The binder covers a patch of aspartate 1-decarboxylase made mostly of loops and short stretches of strand, with a little helix. This surface offers exposed backbone for hydrogen bonds, a few nonpolar and aromatic side chains, and scattered charges.

Target sequence: MMRTMLKSKIHGATVTECNLHYNGSITIDEMLLKASDILPFEKVHVVNLNNGARMETYVIEGKKNSGVIGMNGGMARWGYVGDKVLIISYAQIEEEKLKSYQPKVILVDEKNKLIDKWSR

The starting design, a 90-residue minibinder: GEEGEEEGEEGKAIAKVQAPIALALMRAVQRMYNSLPKPSEAIRKQYALVRAYYREFMMEKSPKEKTKIFRPLLGAVAEFLPMYAAAIAQ

Predicted complex (target, then binder):
Amino acid sequence: MMRTMLKSKIHGATVTECNLHYNGSITIDEMLLKASDILPFEKVHVVNLNNGARMETYVIEGKKNSGVIGMNGGMARWGYVGDKVLIISYAQIEEEKLKSYQPKVILVDEKNKLIDKWSR
Amino acid sequence: GEEGEEEGEEGKAIAKVQAPIALALMRAVQRMYNSLPKPSEAIRKQYALVRAYYREFMMEKSPKEKTKIFRPLLGAVAEFLPMYAAAIAQ
């Protein structure tokens, strides 16, 4: 039996830009994508901690080390610059493989830089 | 730099006050922009200019240079407001 499991999570990212008239997506700093095992065009859920909204979109790669978290298109209606978000992706995992399964969770500071608190 | 260290500390204090103001202004402009169903090309360009100055302000690490960016950011916001007012008055 397949289970939908947390694969990746970026915890506490701050929205840095909102672009209502771009194609709908979320732009994420490349360093955060690599650290969280999220790929460009991967489907993610975005939870806005300031207003409780939960959205789905795909990822666009942002400039490395820019700290960018950009809510584009319709995403820009569900948050404002400065809002805190969770960025989450899921994977289908066979039950037999769950004993060794570890999701990739990263924490970021107020400037969207990695915090060295997650496991090594 | 003769007063560099003292101006550096004063610049840090000023930038610390300007940062929450810049954020509040950017959020307010975004709220106004999002309320327009069909913003004109002029409004879209002015919104993009506000965003560009805000990004430059956010990315700048030098407190003195942040202060220099703050003024054009305020100017861009000030120009956006009457465009918005005209758009909602129809």

Every structure here is predicted, and every outcome is computed from those models rather than measured. The binder's first helix lies against target residues Ala76 to Asp83 and reaches Leu20 and His21, while its second faces target Glu17, Cys18 and Asn19. Each round mutates the parent, meaning the best design so far, and is compared with it.

## Round 1: position 27

Histidine goes in place of binder Arg27, which rests against target Tyr80, hydrogen-bonds to the Val81 backbone and forms a salt bridge with Asp83. Against the target, the histidine form is predicted to perform worse than the parent. The model cannot place it reliably, but a shorter, mostly neutral side chain probably fails to reproduce arginine's reach and charge pairing.

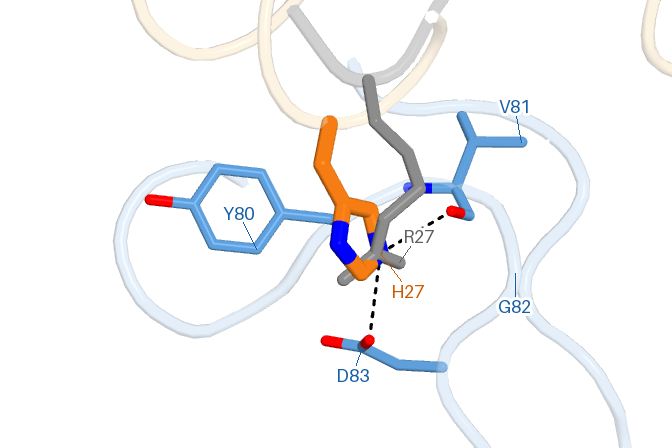
Histidine (orange) in place of binder Arg27 (gray), with target Tyr80, Val81 and Asp83 in blue. Dashes in these pictures mark polar contacts in a single prediction; only those that persist from model to model count as bonds in the text.

## Round 2: positions 23 and 30

The binder takes phenylalanine in place of Leu23 and arginine in place of Gln30. The leucine touches target Val81; the glutamine sits against target Cys18 and Tyr80 and hydrogen-bonds to the backbone of Ala76, Gly79 and Val81. Predicted affinity after these mutations stands below that of the parent. No dependable complex emerges. Disruption of the glutamine's hydrogen bonds is a plausible cause, although the two mutations cannot be separated.

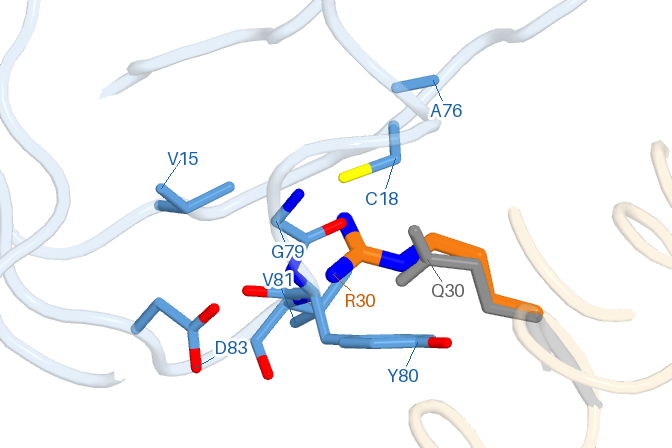
Arginine in place of binder Gln30, overlaid on the parent's pose near target Cys18, Ala76, Gly79, Tyr80 and Val81.

## Round 3: position 47

Methionine goes in place of binder Tyr47, which hydrogen-bonds to the backbone of target Cys18. For this variant, modelled association is on par with the parent, which is retained. Methionine makes no lasting contact, while binder Arg51 takes up a bond to the same backbone and loses its salt bridge with target Glu17. That exchange may cover for the missing hydroxyl.

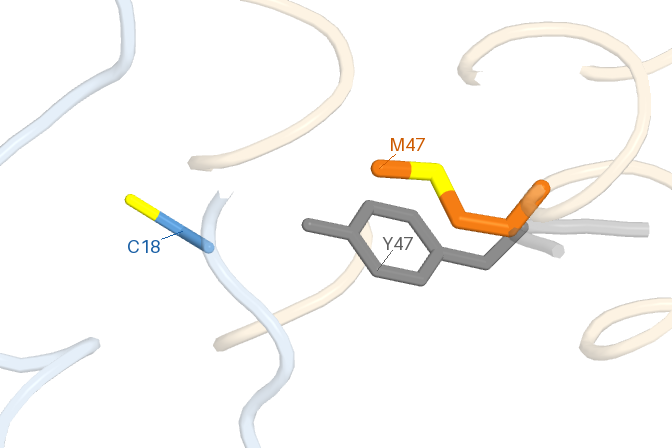
Methionine in place of binder Tyr47, beside target Cys18.

## Round 4: position 39

This round puts isoleucine in place of Pro39, a residue in the loop between the binder's first two helices that leans on target His21. The prediction is a probable impairment. The new contacts are uncertain, but proline restricts the backbone, so replacing it may loosen the turn that aligns the helices.

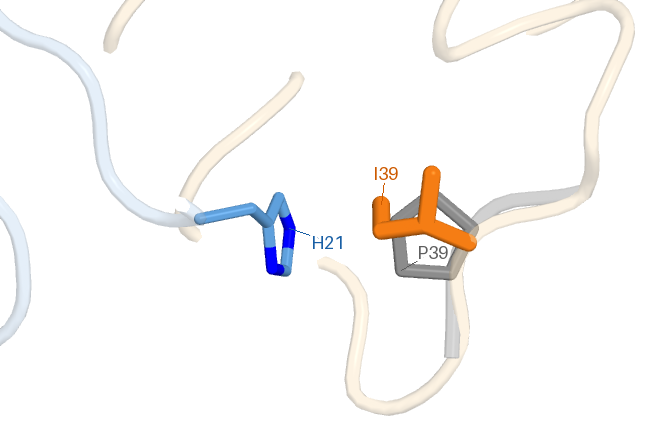
Isoleucine in place of binder Pro39, overlaid on the parent's pose beside target His21.

## Round 5: positions 31 and 34

Valine goes in place of both Arg31 and Asn34 on the binder's first helix. The arginine lies against target Tyr80; the asparagine touches target Leu20, hydrogen-bonds to the Ala76 backbone and uses its own backbone to bond with Arg77. The double-valine form is predicted to perform worse than the parent. Its placement is unresolved. Valine is short, lacks hydrogen-bonding groups and suits helices poorly, which could matter at either site.

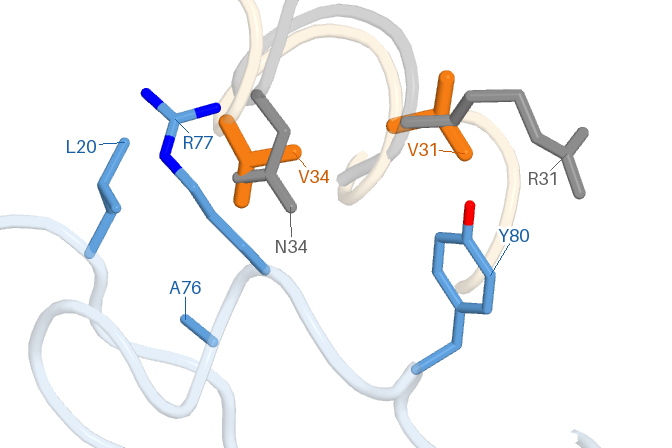
Valines in place of binder Arg31 and Asn34, with target Leu20, Ala76, Arg77 and Tyr80.

## Round 6: position 59

Tyrosine goes in place of Met59, which sits at the end of the binder's second helix and only grazes target Ser66. Computed affinity stands level with that of the parent, so methionine stays. The tyrosine meets target Thr16 and Gly67 and hydrogen-bonds to the Gly67 backbone. Elsewhere, binder Arg44 settles against target His21, but binder Arg51 loses its salt bridge with target Glu17, perhaps offsetting the gains.

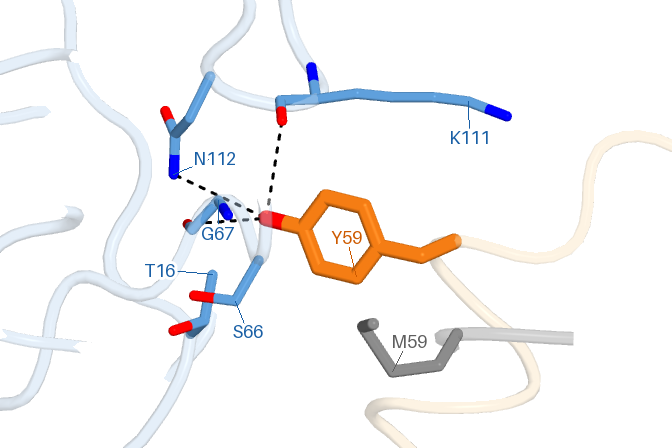
Tyrosine in place of binder Met59, near target Thr16, Ser66 and Gly67.

## Round 7: position 34

Phenylalanine goes in place of binder Asn34, the partner of target Leu20, Ala76 and Arg77. Predicted association is on par with the parent, and the mutation is not kept. The ring covers those residues and target Cys18, and the backbone bond to Arg77 survives. Binder Gln30 loses its bond to target Ala76, and binder Arg44 replaces Tyr33 and Pro39 against target His21. Added packing seems to balance lost polar contacts.

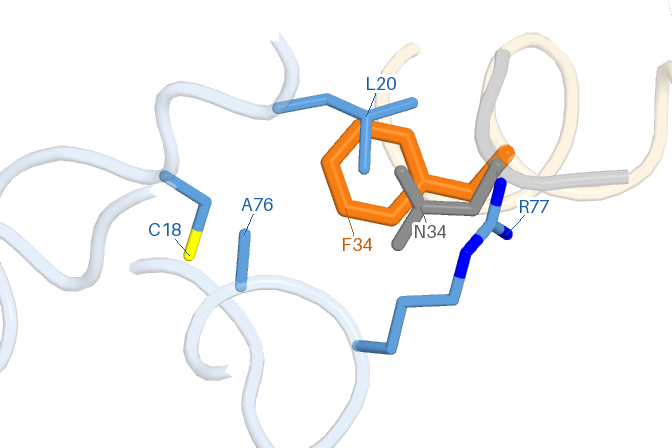
Phenylalanine in place of binder Asn34, among target Cys18, Leu20, Ala76 and Arg77.

## Round 8: position 34 again

Now alanine goes in place of binder Asn34, at the same contact with target Leu20, Ala76 and Arg77. The computed verdict is a probable impairment. There is no trustworthy pose, but the series suggests that this site needs either asparagine's hydrogen bond or enough bulk to compensate. Phenylalanine supplies that bulk, whereas alanine and valine probably do not.

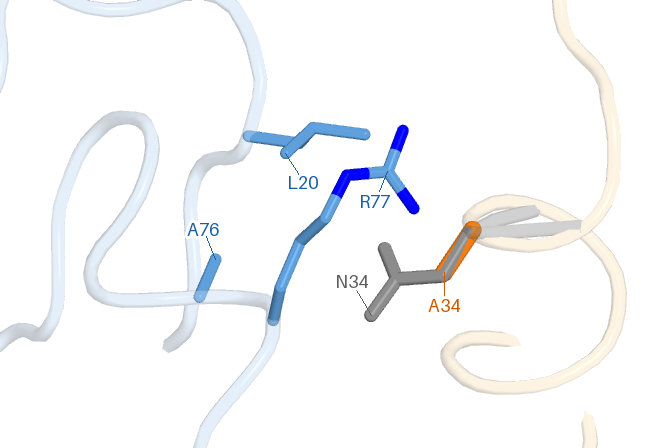
Alanine in place of binder Asn34, overlaid on the parent's pose with target Leu20, Ala76 and Arg77.

## Round 9: position 44

Isoleucine goes in place of Arg44, on the binder's second helix, where arginine just brushes target His21. Against the target, the isoleucine form is predicted to perform better, and it becomes the parent. Isoleucine touches the histidine just as lightly, and binder Arg51 loses a hydrogen bond to target Asn19. The contacts do not explain the gain.

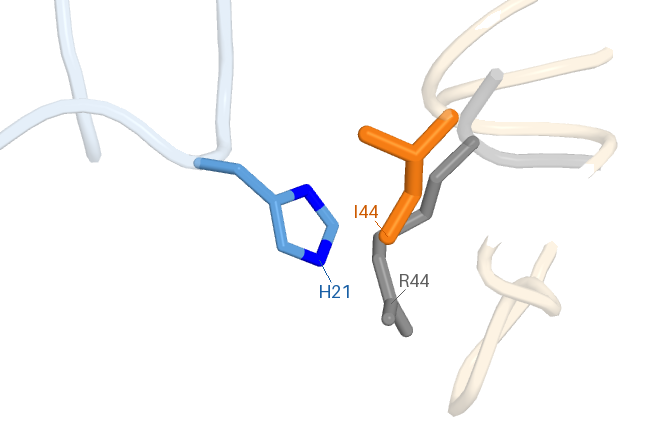
Isoleucine in place of binder Arg44, beside target His21.

## Round 10: positions 44 and 60

The binder takes arginine in place of Ile44, which skims target His21, and serine in place of Glu60, a loop residue with no regular target contact. Predicted affinity stands below that of the parent. Neither new residue engages the target steadily, and binder Lys66 is no longer near the like charge of target Lys111. These changes do not account for the decline, though it agrees with the preceding preference for isoleucine; the serine's share is unknown.

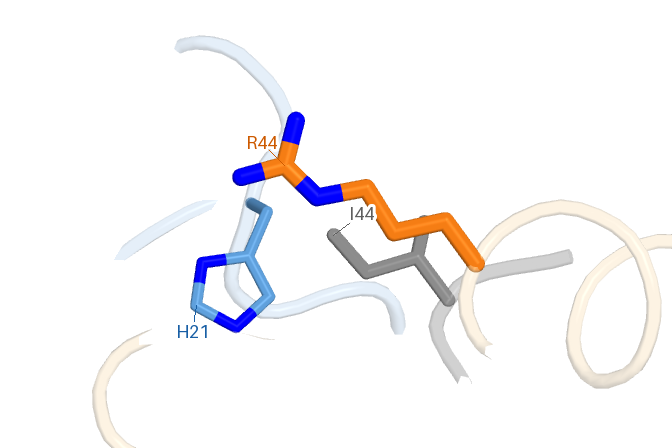
Arginine in place of binder Ile44, beside target His21.

## Round 11: position 51

Glutamine goes in place of binder Arg51, which forms a salt bridge with target Glu17, touches Asn19 and hydrogen-bonds to Tyr22. For the binder carrying glutamine, modelled association is strongly favored, and this variant becomes the parent.

Glutamine rests on target Glu17 and hydrogen-bonds to Asn19 and the Cys18 backbone. Binder Met58 now reaches target Thr14 and Thr16, binder Met59 shifts from target Ser66 to Gly67, and binder Leu23 leaves target Val81. The shorter amide probably lets the second helix seat more closely, which appears to be worth more than an exposed salt bridge.

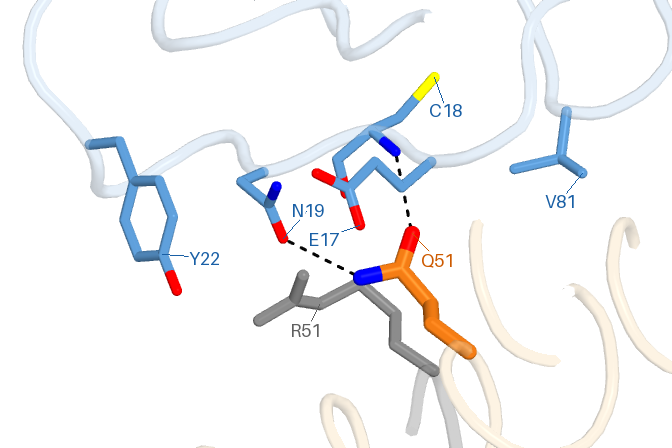
Glutamine in place of binder Arg51, with target Glu17, Cys18, Asn19 and Tyr22.

## Round 12: positions 26 and 51

Phenylalanine goes in place of binder Met26, which lies on target Val81, and tryptophan in place of binder Gln51, the partner of target Glu17, Cys18 and Asn19. The prediction is a probable impairment, and a large one. The model finds no convincing arrangement. Either ring could crowd the interface, and tryptophan cannot copy the amide's hydrogen bonds, but neither mutation is tested alone.

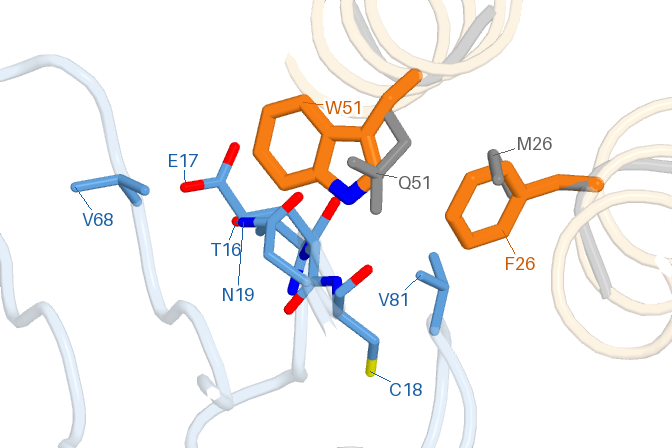
Phenylalanine and tryptophan in place of binder Met26 and Gln51, overlaid on the parent's pose near target Glu17, Cys18, Asn19 and Val81.

## Round 13: position 31

Proline goes in place of binder Arg31, which in this parent makes only glancing contact with target Tyr80. The proline form is predicted to perform far worse than the parent. Proline does sit against the tyrosine, and binder Arg55 reaches target Val68, but binder Asn34 loses its bond to the backbone of target Ala76. Lacking a backbone amide hydrogen, proline probably distorts the helix that presents the neighbouring contact residues.

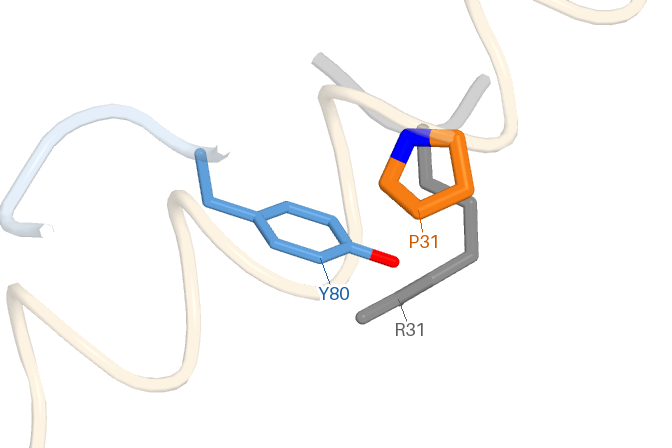
Proline in place of binder Arg31, beside target Tyr80.

## Round 14: position 59

Tryptophan goes in place of binder Met59, now resting against target Gly67 and Lys111. Computed affinity stands level with that of the parent, which is retained. Tryptophan keeps those contacts, adds target Thr16 and hydrogen-bonds to the Glu110 backbone. Changes elsewhere may cancel the benefit: binder Lys61 gains a salt bridge with target Glu110, but binder Arg55 loses one with target Glu17, and binder Arg27 loses its bond to target Val81.

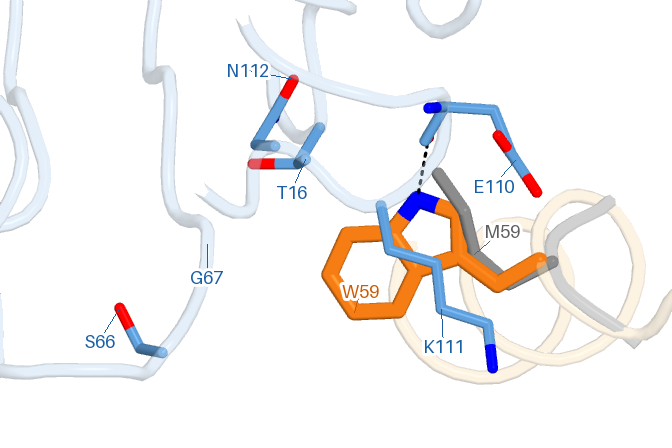
Tryptophan in place of binder Met59, with the parent overlaid on the new pose near target Thr16, Gly67, Glu110 and Lys111.

## Round 15: positions 33 and 61

The binder takes glutamine in place of Tyr33, which leans on target His21, and aspartate in place of Lys61, a loop residue touching target Lys111. Predicted association is favored over the parent, and both mutations are carried forward. Glutamine hardly reaches the histidine. Aspartate forms a salt bridge with target Lys111, and binder Lys66 no longer sits close to that positive charge. Turning repulsion into attraction is a likely explanation, though neither mutation is isolated.

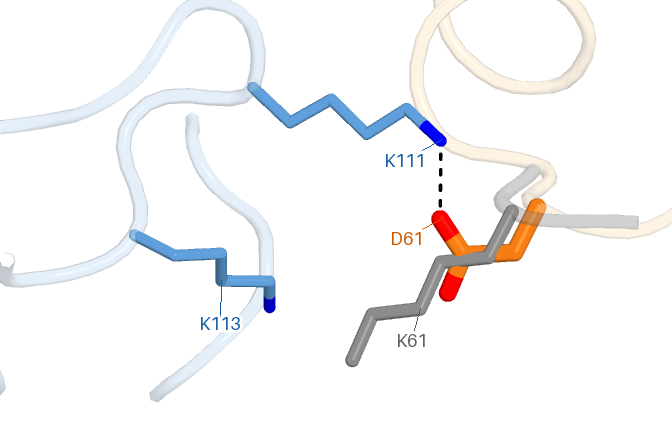
Aspartate in place of binder Lys61, near target Lys111 and Lys113.

## Round 16: position 27

Glycine goes in place of binder Arg27, which still engages target Tyr80, Val81 and Asp83. The computed verdict is a probable impairment, so arginine stays. Glycine retains only a trace of contact with the tyrosine, although binder Asp61 now also presses against target Lys111. As with histidine, losing arginine's salt bridge and hydrogen bond is the likely cost, and glycine may also destabilize the helix.

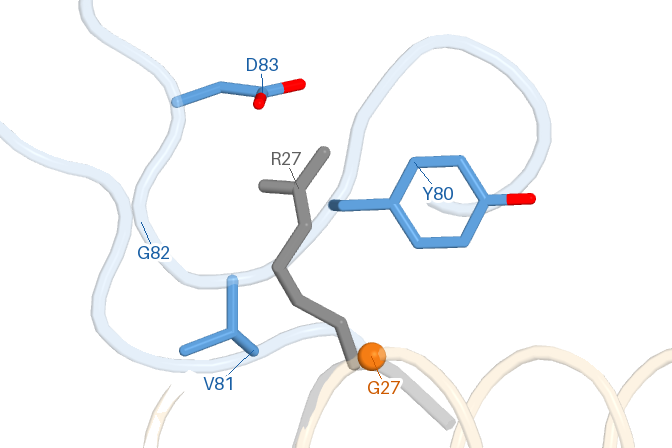
Glycine in place of binder Arg27, with target Tyr80, Val81 and Asp83.

## What the predictions favor

The best design is that of round 15, with glutamine in place of Tyr33, isoleucine in place of Arg44, glutamine in place of Arg51 and aspartate in place of Lys61. Its predicted binding is far better than that of the start.

Its sequence: GEEGEEEGEEGKAIAKVQAPIALALMRAVQRMQNSLPKPSEAIIKQYALVQAYYREFMMEDSPKEKTKIFRPLLGAVAEFLPMYAAAIAQ

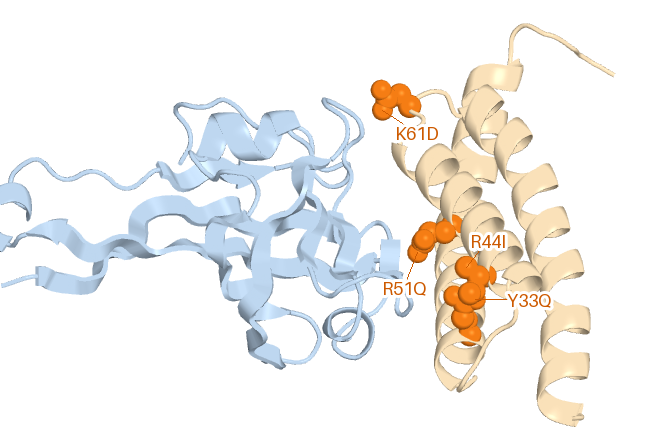
The whole final complex, with the target pale blue, the binder pale orange and side chains that differ from the start as orange spheres.

On the binder's first helix, the predictions favor polar side chains that reach the target's backbone: arginine at 27, which also pairs with target Asp83, and amides at 30 and 34. A large aromatic ring is tolerated at 34. Binder Met26 and Tyr54 provide nonpolar cover for target Val81.

On the second helix, the clearest preference is for glutamine at 51, bonding to target Cys18 and Asn19, with binder Met58 lying over target Thr14 and Thr16. Isoleucine is preferred to arginine at 44 for reasons that remain unclear. Position 47 accepts methionine, and larger rings at 59 bring no predicted advantage. In the following loop, an acidic residue at 61 facing target Lys111 is favored, at least together with glutamine at 33.

The predictions argue against shortening binder Arg27, placing small side chains at 34, putting proline into the helix at 31 or exchanging the loop proline at 39 for isoleucine. They also disfavor paired increases in bulk at 23 and 30, and especially at 26 and 51.